Our target was the YopX protein domain-containing protein from Nitunavirus.

Target sequence: MIPIRVWDQQNHMMHYLSDDPVALTVTISDDSWFLGHGHYGLVTDYNSGALMLGTDQFDTGDRELTKGDRIYANDIVLQEEQAPGNPTGILKIVGIVKMLDGAWVIDTGSEAVPLFSETATNTILGDVFTTPYLTEALGCERQQKYS

Starting minibinder: RVLFEYDAKELGISSDLSMRVKVKINDDGTASGFLQDEKTRKSWAFYIDLDKGTLEVEAPGKAPKTVPLPVEKFKGATELEVEVEDGKLRIAAD

This is the structural model for those sequences.
């Protein structure tokens, strides 16, 4: 099964096709696509929604999750890595998952780091559609380190 | 204002799901929509046919289940609210 999800703006809902979908289908043609359901009919399309590929990476931990959720394009992800040579330091990156030059990356707005890392963990914080405010909060980091 | 109530578990809906959705009644007397548990990413599709008097629910990985509706109670409605809370599915009309 192809890892796909579709944002449905009109219904304010994210439809996941690959995990446990109810009879949903995506039809793709030259420059268009639509999401359909056998009984429901047209759910959304390229004019009103967004079609997103899932990555091969999974969220590795929230205290409430016993298994990770698949990370998709346009997810907002926190990556944490133990800083080499500094056992008390943790490198934290928050960004939007995108495909760049054939690889999945976390795009922070100023840099892009690989989504896959053997020494880091990824946590899904939200996505640009259901929690759009996270993109504004993250792009405007409120870092008061001094006062 | 609640016109129909049914055990959510009997429809294959998770007992801890809590949400509601408003759907329009089409010209042919039908209404449909989706319920979703964001934590598990599971969804249910529902189909209401006020001409036939049926509610159909499609649960993940299961065949659809159909139950009867008391259509006379919905006369004149243009919009429905489908709510799942406390293990019950409820349908209300405007």
């Amino acid at each position: 099964m192809i890892p796909i999800r579709v944002w449905d703006q009109q219904n304010h809902m994210m439809h996941y096709l690959s995990d446990d979908p109810v009879a949903l289908t995506v039809t793709i043609s030259d420059d268009s696509w639509f999401l359909g359901h056998g009984h429901y009919g047209l759910v959304t399309d390229y004019n009103s929604g967004a079609l997103m590929l899932g990555t091969d990476q999974f969220d590795t931990g929230d205290r409430e999750l016993t298994k990770g959720d698949r990370i998709y394009a346009n997810d907002i992800v926190l990556q944490e890595e133990q800083a080499p040579g500094n056992p008390t330091g943790i490198l934290k990156i928050v960004g939007i998952v995108k495909m760049l030059d054939g690889a999945w990356v976390i795009d922070t707005g100023s840099e892009a780091v690989p989504l896959f890392s053997e020494t880091a963990t990824n946590t899904i914080l939200g996505d640009v559609f259901t929690t759009p405010y996270l993109t504004e909060a993250l792009g405007c980091e409120r870092q008061q380190k001094y006062s | 204002r609640v016109l129909f109530e049914y055990d959510a578990k009997e429809l294959g809906i998770s007992s801890d799901l809590s949400m509601r959705v408003k759907v329009k009644i089409n010209d042919d007397g039908t209404a449909s929509g989706f319920l979703q548990d964001e934590k598990t990413r599971k969804s249910w599709a529902f189909y209401i046919d006020l001409d036939k008097g049926t509610l159909e629910v499609e649960a993940p990985g299961k065949a659809p289940k159909t139950v009867p509706l008391p259509v006379e109670k919905f006369k004149g409605a243009t919009e429905l609210e489908v709510e799942v809370e406390d293990g019950k599915l409820r349908i209300a009309a405007d």

All structures and binding outcomes here were predicted by computer, and none was measured.

We began with R41Y+G61E on the binder. R41 hydrogen-bonded to the target's Y16 and the backbone of its R70, and rested against its D69, while G61 only grazed the target's D20. Predicted binding fell far below that of the parent sequence, the best design so far. The model could not place this variant reliably. Losing the arginine's polar contacts may have mattered, as might adding an acid near D20.

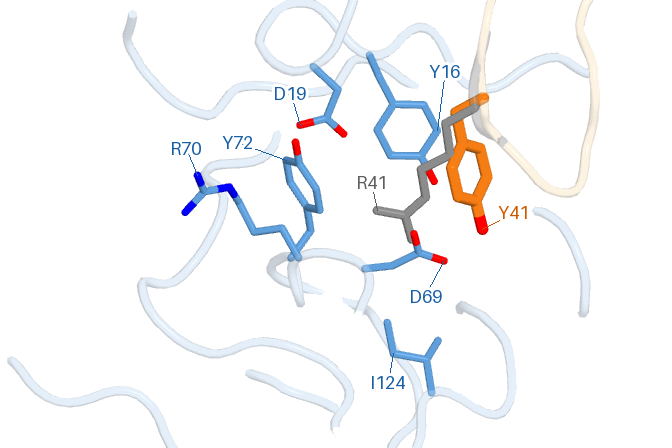
R41Y laid onto the parent's pose near target Y16, D69 and R70, with the old side chain gray, the new one orange and target residues blue. Dashes in these pictures mark polar contacts in a single prediction; only those that persist from model to model count as bonds in the text.

The next design, R41L+A59E, replaced the same arginine along with an alanine that had no steady contact with the target. The model indicated severely impaired binding and gave no dependable pose. A leucine side chain cannot make hydrogen bonds, which offered one explanation, though the added glutamate could have contributed.

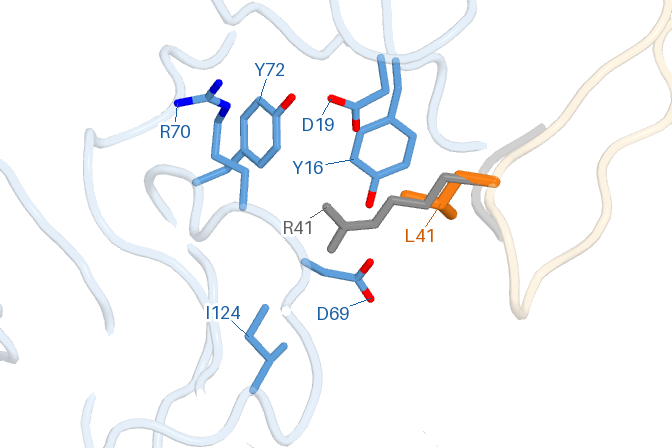
R41L laid onto the parent's pose near target Y16, D69 and R70.

Then came S43F+E58W. The binder's S43 just brushed target V22, while E58 lay against V22 and hydrogen-bonded to the target's H37 and A23 backbone. According to the structural model, the pair greatly decreased binding. The binder's placement became uncertain, perhaps because two large rings crowded the same patch while removing the glutamate's bonds.

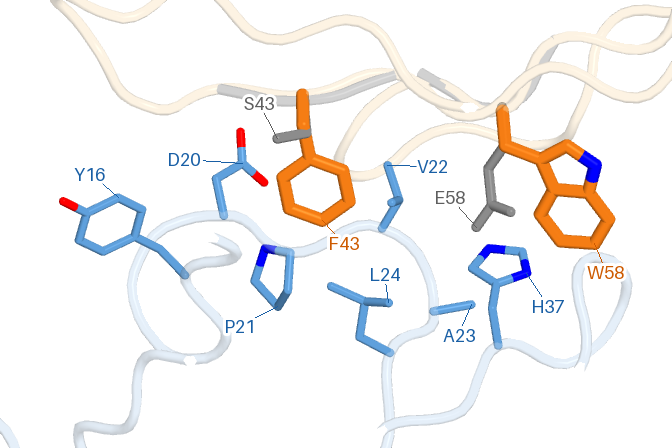
E58W and S43F laid onto the parent's pose near target V22, A23 and H37.

G33S+K42N changed two binder residues that scarcely reached the target, G33 near its Y40 and K42 near its D20. Our model suggested that these mutations strongly hindered recognition. No reliable complex emerged, and such faint original contacts did not explain why.

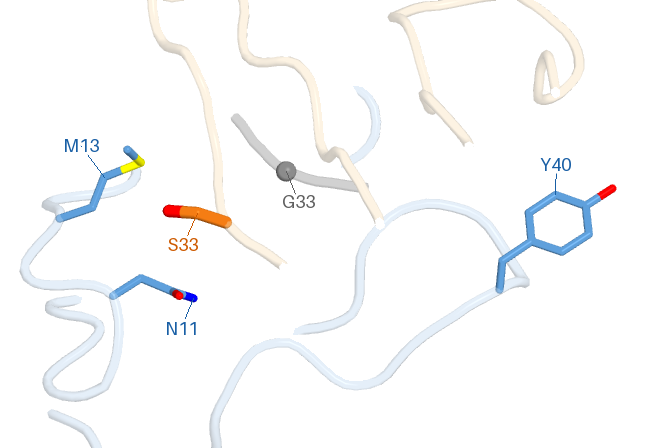
G33S with target N11, M13 and Y40.

In K39H+E58V, we changed a loop lysine that skimmed target D69, together with the glutamate bonded to target A23 and H37. This variant was predicted to bind far more loosely, and its pose was unresolved. Valine is short and nonpolar, so it presumably could not replace either bond, although K39H was not tested separately.

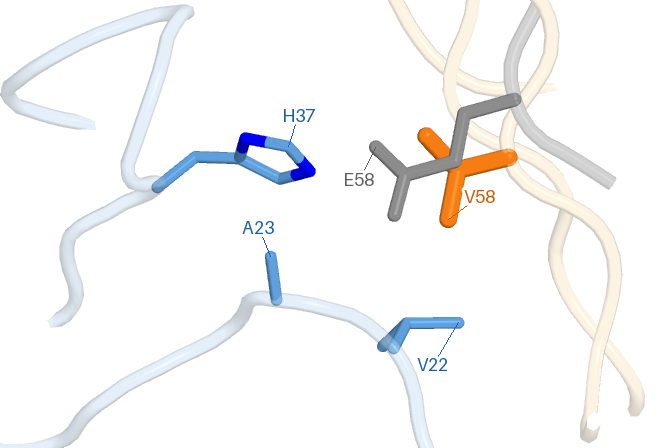
E58V with target V22, A23 and H37.

E58R changed that glutamate alone, at its spot beside target V22, A23 and H37. Under this mutation, predicted affinity moved sharply downward. The model again found no convincing arrangement, but here one mutation was responsible. A carboxylate can accept hydrogen bonds from a backbone amide and a histidine, whereas an arginine side chain donates them, so the site probably needed an acceptor.

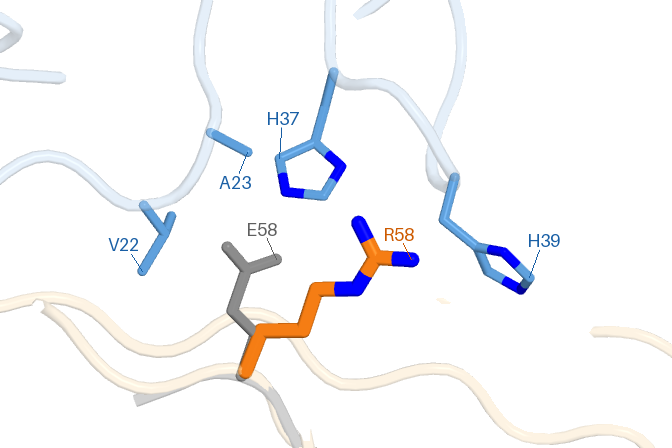
E58R laid onto the parent's pose near target V22, A23, H37 and H39.

With F34M+S43G, we came to the binder's F34, which nestled among target M13, H15, V22, L24, Y40 and V43, and to S43, at the edge of V22. Computed binding was far below the parent's, with no trustworthy pose. A flexible methionine may have filled that largely hydrophobic patch less well than a flat ring, and glycine may have loosened the binder's strand.

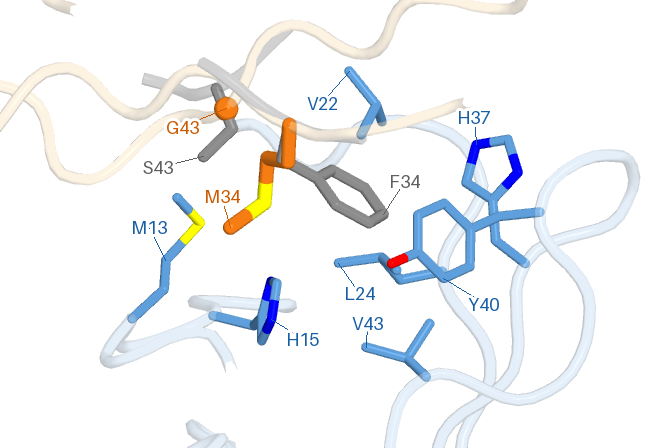
F34M and S43G laid onto the parent's pose near target M13, H15, V22, L24 and V43.

S32F+Y47Q altered two binder residues that both leaned on target Y40, with Y47 also touching target H39. The model returned improved binding, and this design became the parent sequence. F32 contacted the target's Y40 and G41, Q47 kept Y40 but gave up H39, and the binder's E56 gained a hydrogen bond to Y40. Moving the aromatic bulk from position 47 to 32 may have enclosed that tyrosine more comfortably, but neither mutation could claim the credit alone.

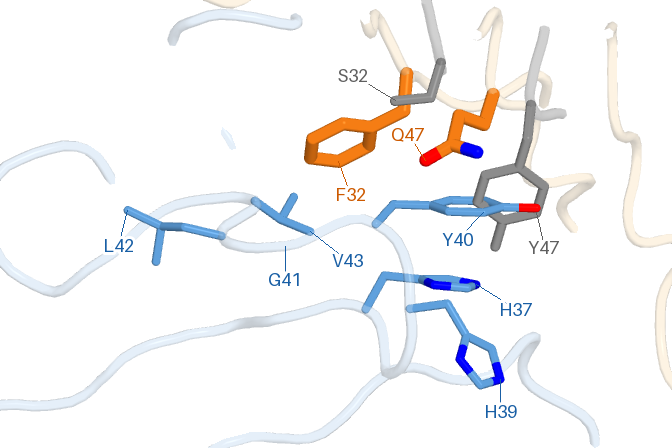
S32F and Y47Q with target H39, Y40 and G41.

On this new parent we tried K42F+E56V. K42 had only a glancing contact with target D20, while E56 lay against target Y40 and hydrogen-bonded to it. According to the model, binding decreased greatly. F42 hardly reached the target's D19 and D20, and V56 hardly reached Y40. The binder's F32 picked up target H37, but its A45 lost Y40. The missing hydrogen bond was a plausible cause, as was trading a positive charge for a hydrophobic ring beside two aspartates.

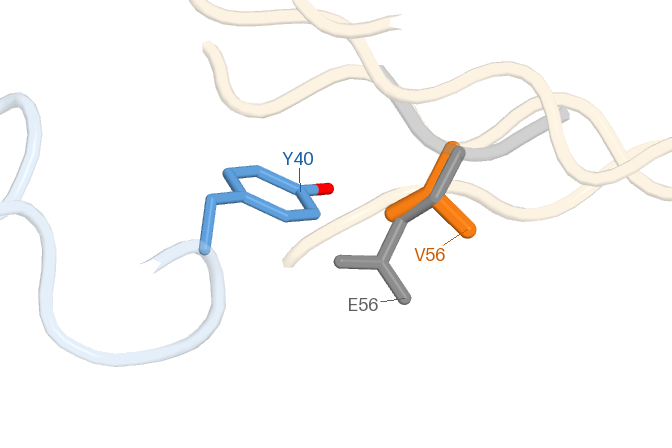
E56V with target Y40.

Q47M replaced only the glutamine resting on target Y40. Our model suggested that it hindered recognition. Methionine still touched Y40, but the hydrogen bond from the binder's E56 to that tyrosine disappeared. The glutamine's amide may therefore have helped hold its neighbor in place, something a nonpolar chain of similar size could not do.

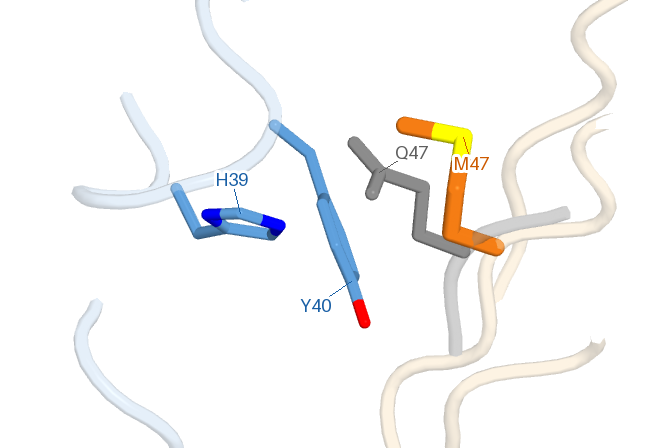
Q47M with target H39 and Y40.

R41F+K42E changed two adjacent basic residues on the binder. In this parent, R41 formed a salt bridge with target D69 as well as bonding to Y16 and the R70 backbone, and K42 lay just within reach of target D20. The variant was expected to bind much more loosely and could not be docked with confidence. Removing two positive charges and adding a negative one probably suited this acidic stretch poorly.

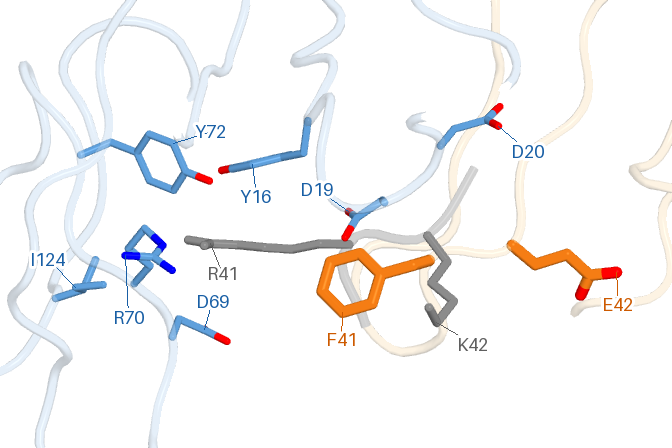
R41F and K42E with target Y16, D19, D20 and D69.

E56D shortened the binder glutamate bonded to target Y40 by one carbon, keeping its charge. Predicted affinity moved downward. The aspartate made only marginal contact with Y40, and the binder's R41 also lost its hydrogen bond to target Y16. Charge alone was apparently insufficient, and the carboxylate needed glutamate's reach.

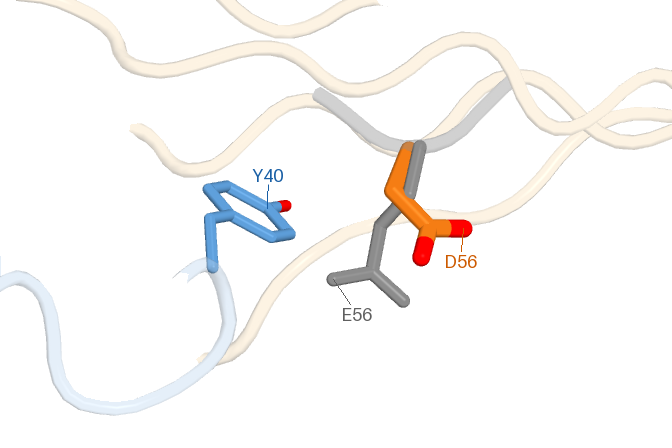
E56D with target Y40.

Q47N+E56D shortened both of the binder's polar side chains against target Y40. Modelled binding was down relative to the parent sequence. N47 still met the tyrosine, but D56 fell short of bonding to it and the binder's A45 lost contact with it. Since E56D had been unfavorable by itself, we could say little about asparagine except that it offered no rescue.

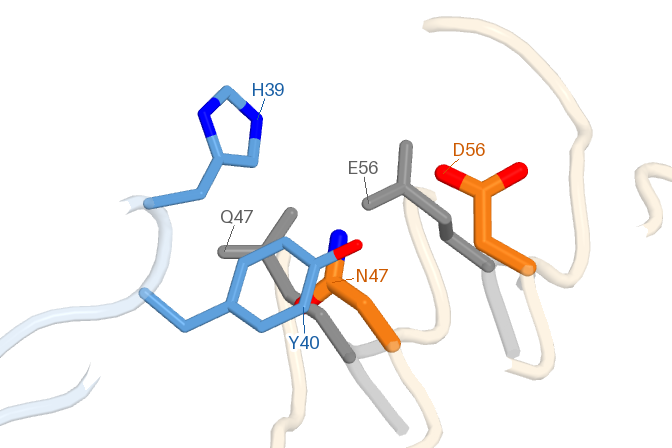
Q47N and E56D with target H39 and Y40.

E58F returned to the glutamate that touched target V22 and bonded to A23 and H37. The prediction was for heavily impaired binding. This time there was a pose to inspect, in which F58 lay against target H37 and H39 without either hydrogen bond. The binder's F32 gained target H37 and its P60 settled onto V22, while A45 lost Y40. The new packing seemingly could not repay the lost bonds, consistent with the tryptophan, valine and arginine variants at this position.

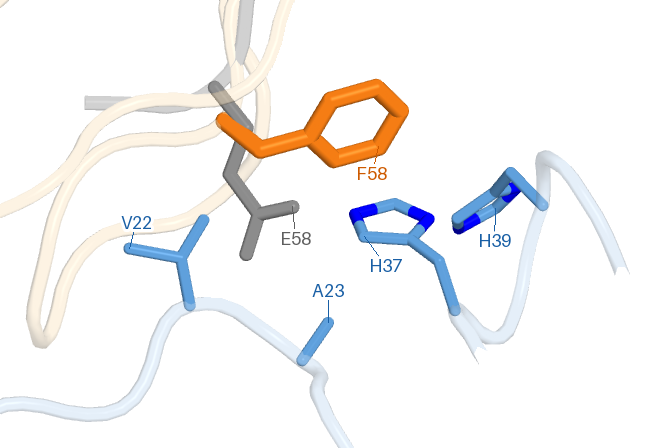
E58F with target V22, A23, H37 and H39.

In A45M+P60T, the binder's A45 sat against target V22 and Y40, and P60 lightly touched target D20 and V22. According to the structural model, binding decreased steeply, and the binder had no well-defined position. Methionine may have been too long for the space at 45, or losing the rigid proline may have disturbed the nearby turn.

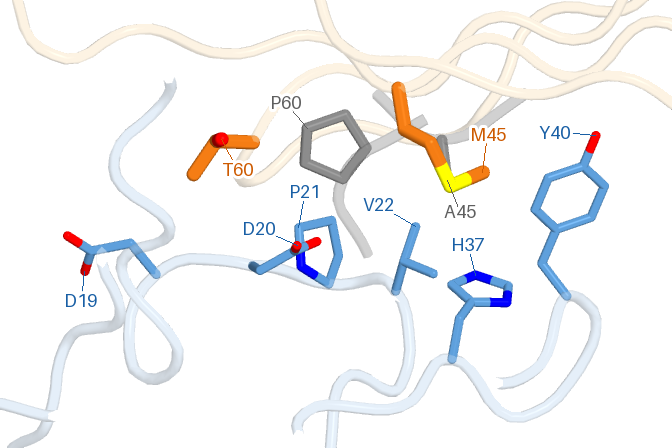
A45M and P60T with target D20, V22 and Y40.

V21A+A45P changed that same alanine beside target V22 and Y40, plus a binder valine with no lasting target contact. Our model suggested enhanced recognition, so this became the parent sequence. P45 kept both contacts and added target H37, while A21 stayed off the interface.

Nearby contacts also rearranged. The binder's R41 gained a salt bridge with target D19, moved away from the like-charged target R5, and gave up its hydrogen bonds to Y16 and R70. Its K42 met target P21, and the backbone of its S43 bonded to target D20. A compact proline may have filled the gap and reshaped this strand, although an indirect effect of V21A remained possible.

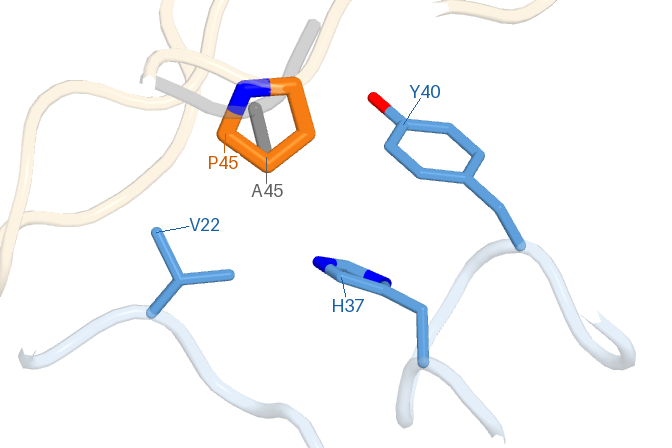
A45P with target V22, H37 and Y40.

P64I replaced a binder proline that made no consistent contact with the target. With this mutation, the binder was predicted to bind more tightly, and we kept it. I64 now rested on target H39. The binder's K42 gained a hydrogen bond to the target's D19 backbone, and E58 recovered its contact with V22 and its bond to the A23 backbone, while P60 let go of target P21. Isoleucine suits a strand and offers a hydrophobic surface to a histidine ring, so it probably extended the interface and steadied its neighbors.

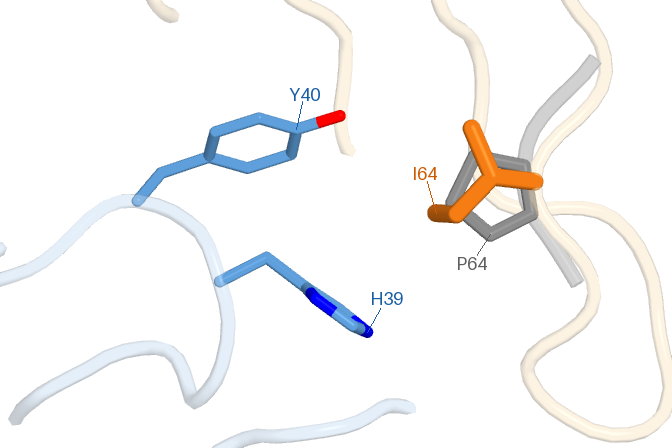
P64I with target H39 and Y40.

That was the best design overall, carrying V21A+S32F+A45P+Y47Q+P64I. Its modelled interface was confident, and its predicted binding was far better than at the start.

Final sequence: RVLFEYDAKELGISSDLSMRAKVKINDDGTAFGFLQDEKTRKSWPFQIDLDKGTLEVEAPGKAIKTVPLPVEKFKGATELEVEVEDGKLRIAAD

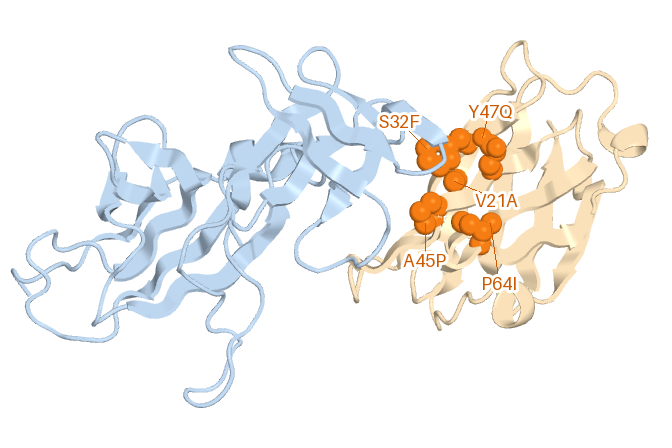
The whole final complex, with the target pale blue, the binder pale orange and side chains that differ from the start as orange spheres.

So what did this target want? The predictions favored a hydrophobic center, with binder F34 against target M13, H15, L24 and V43, and F32 against H37, Y40 and V43. Beside it they favored a compact residue at 45, here proline on target V22 and H37, and isoleucine at 64 on target H39.

Around that center, the best-supported polar choices were binder E58, bonding to target A23 and H37, E56, long enough to reach target Y40, and Q47 alongside it. Facing the target's D19, D20 and D69, the model favored keeping R41, K42 and S43, though these were only ever changed in pairs with other mutations. The binder's Q36, which bonded to the target's M14 backbone, was never varied.

The predictions argued against replacing E58 with a hydrophobic or basic residue, shortening E56, or putting methionine at 47. More tentatively, they discouraged removing the ring at 34, placing a long side chain at 45, or stripping positive charge from 41 and 42.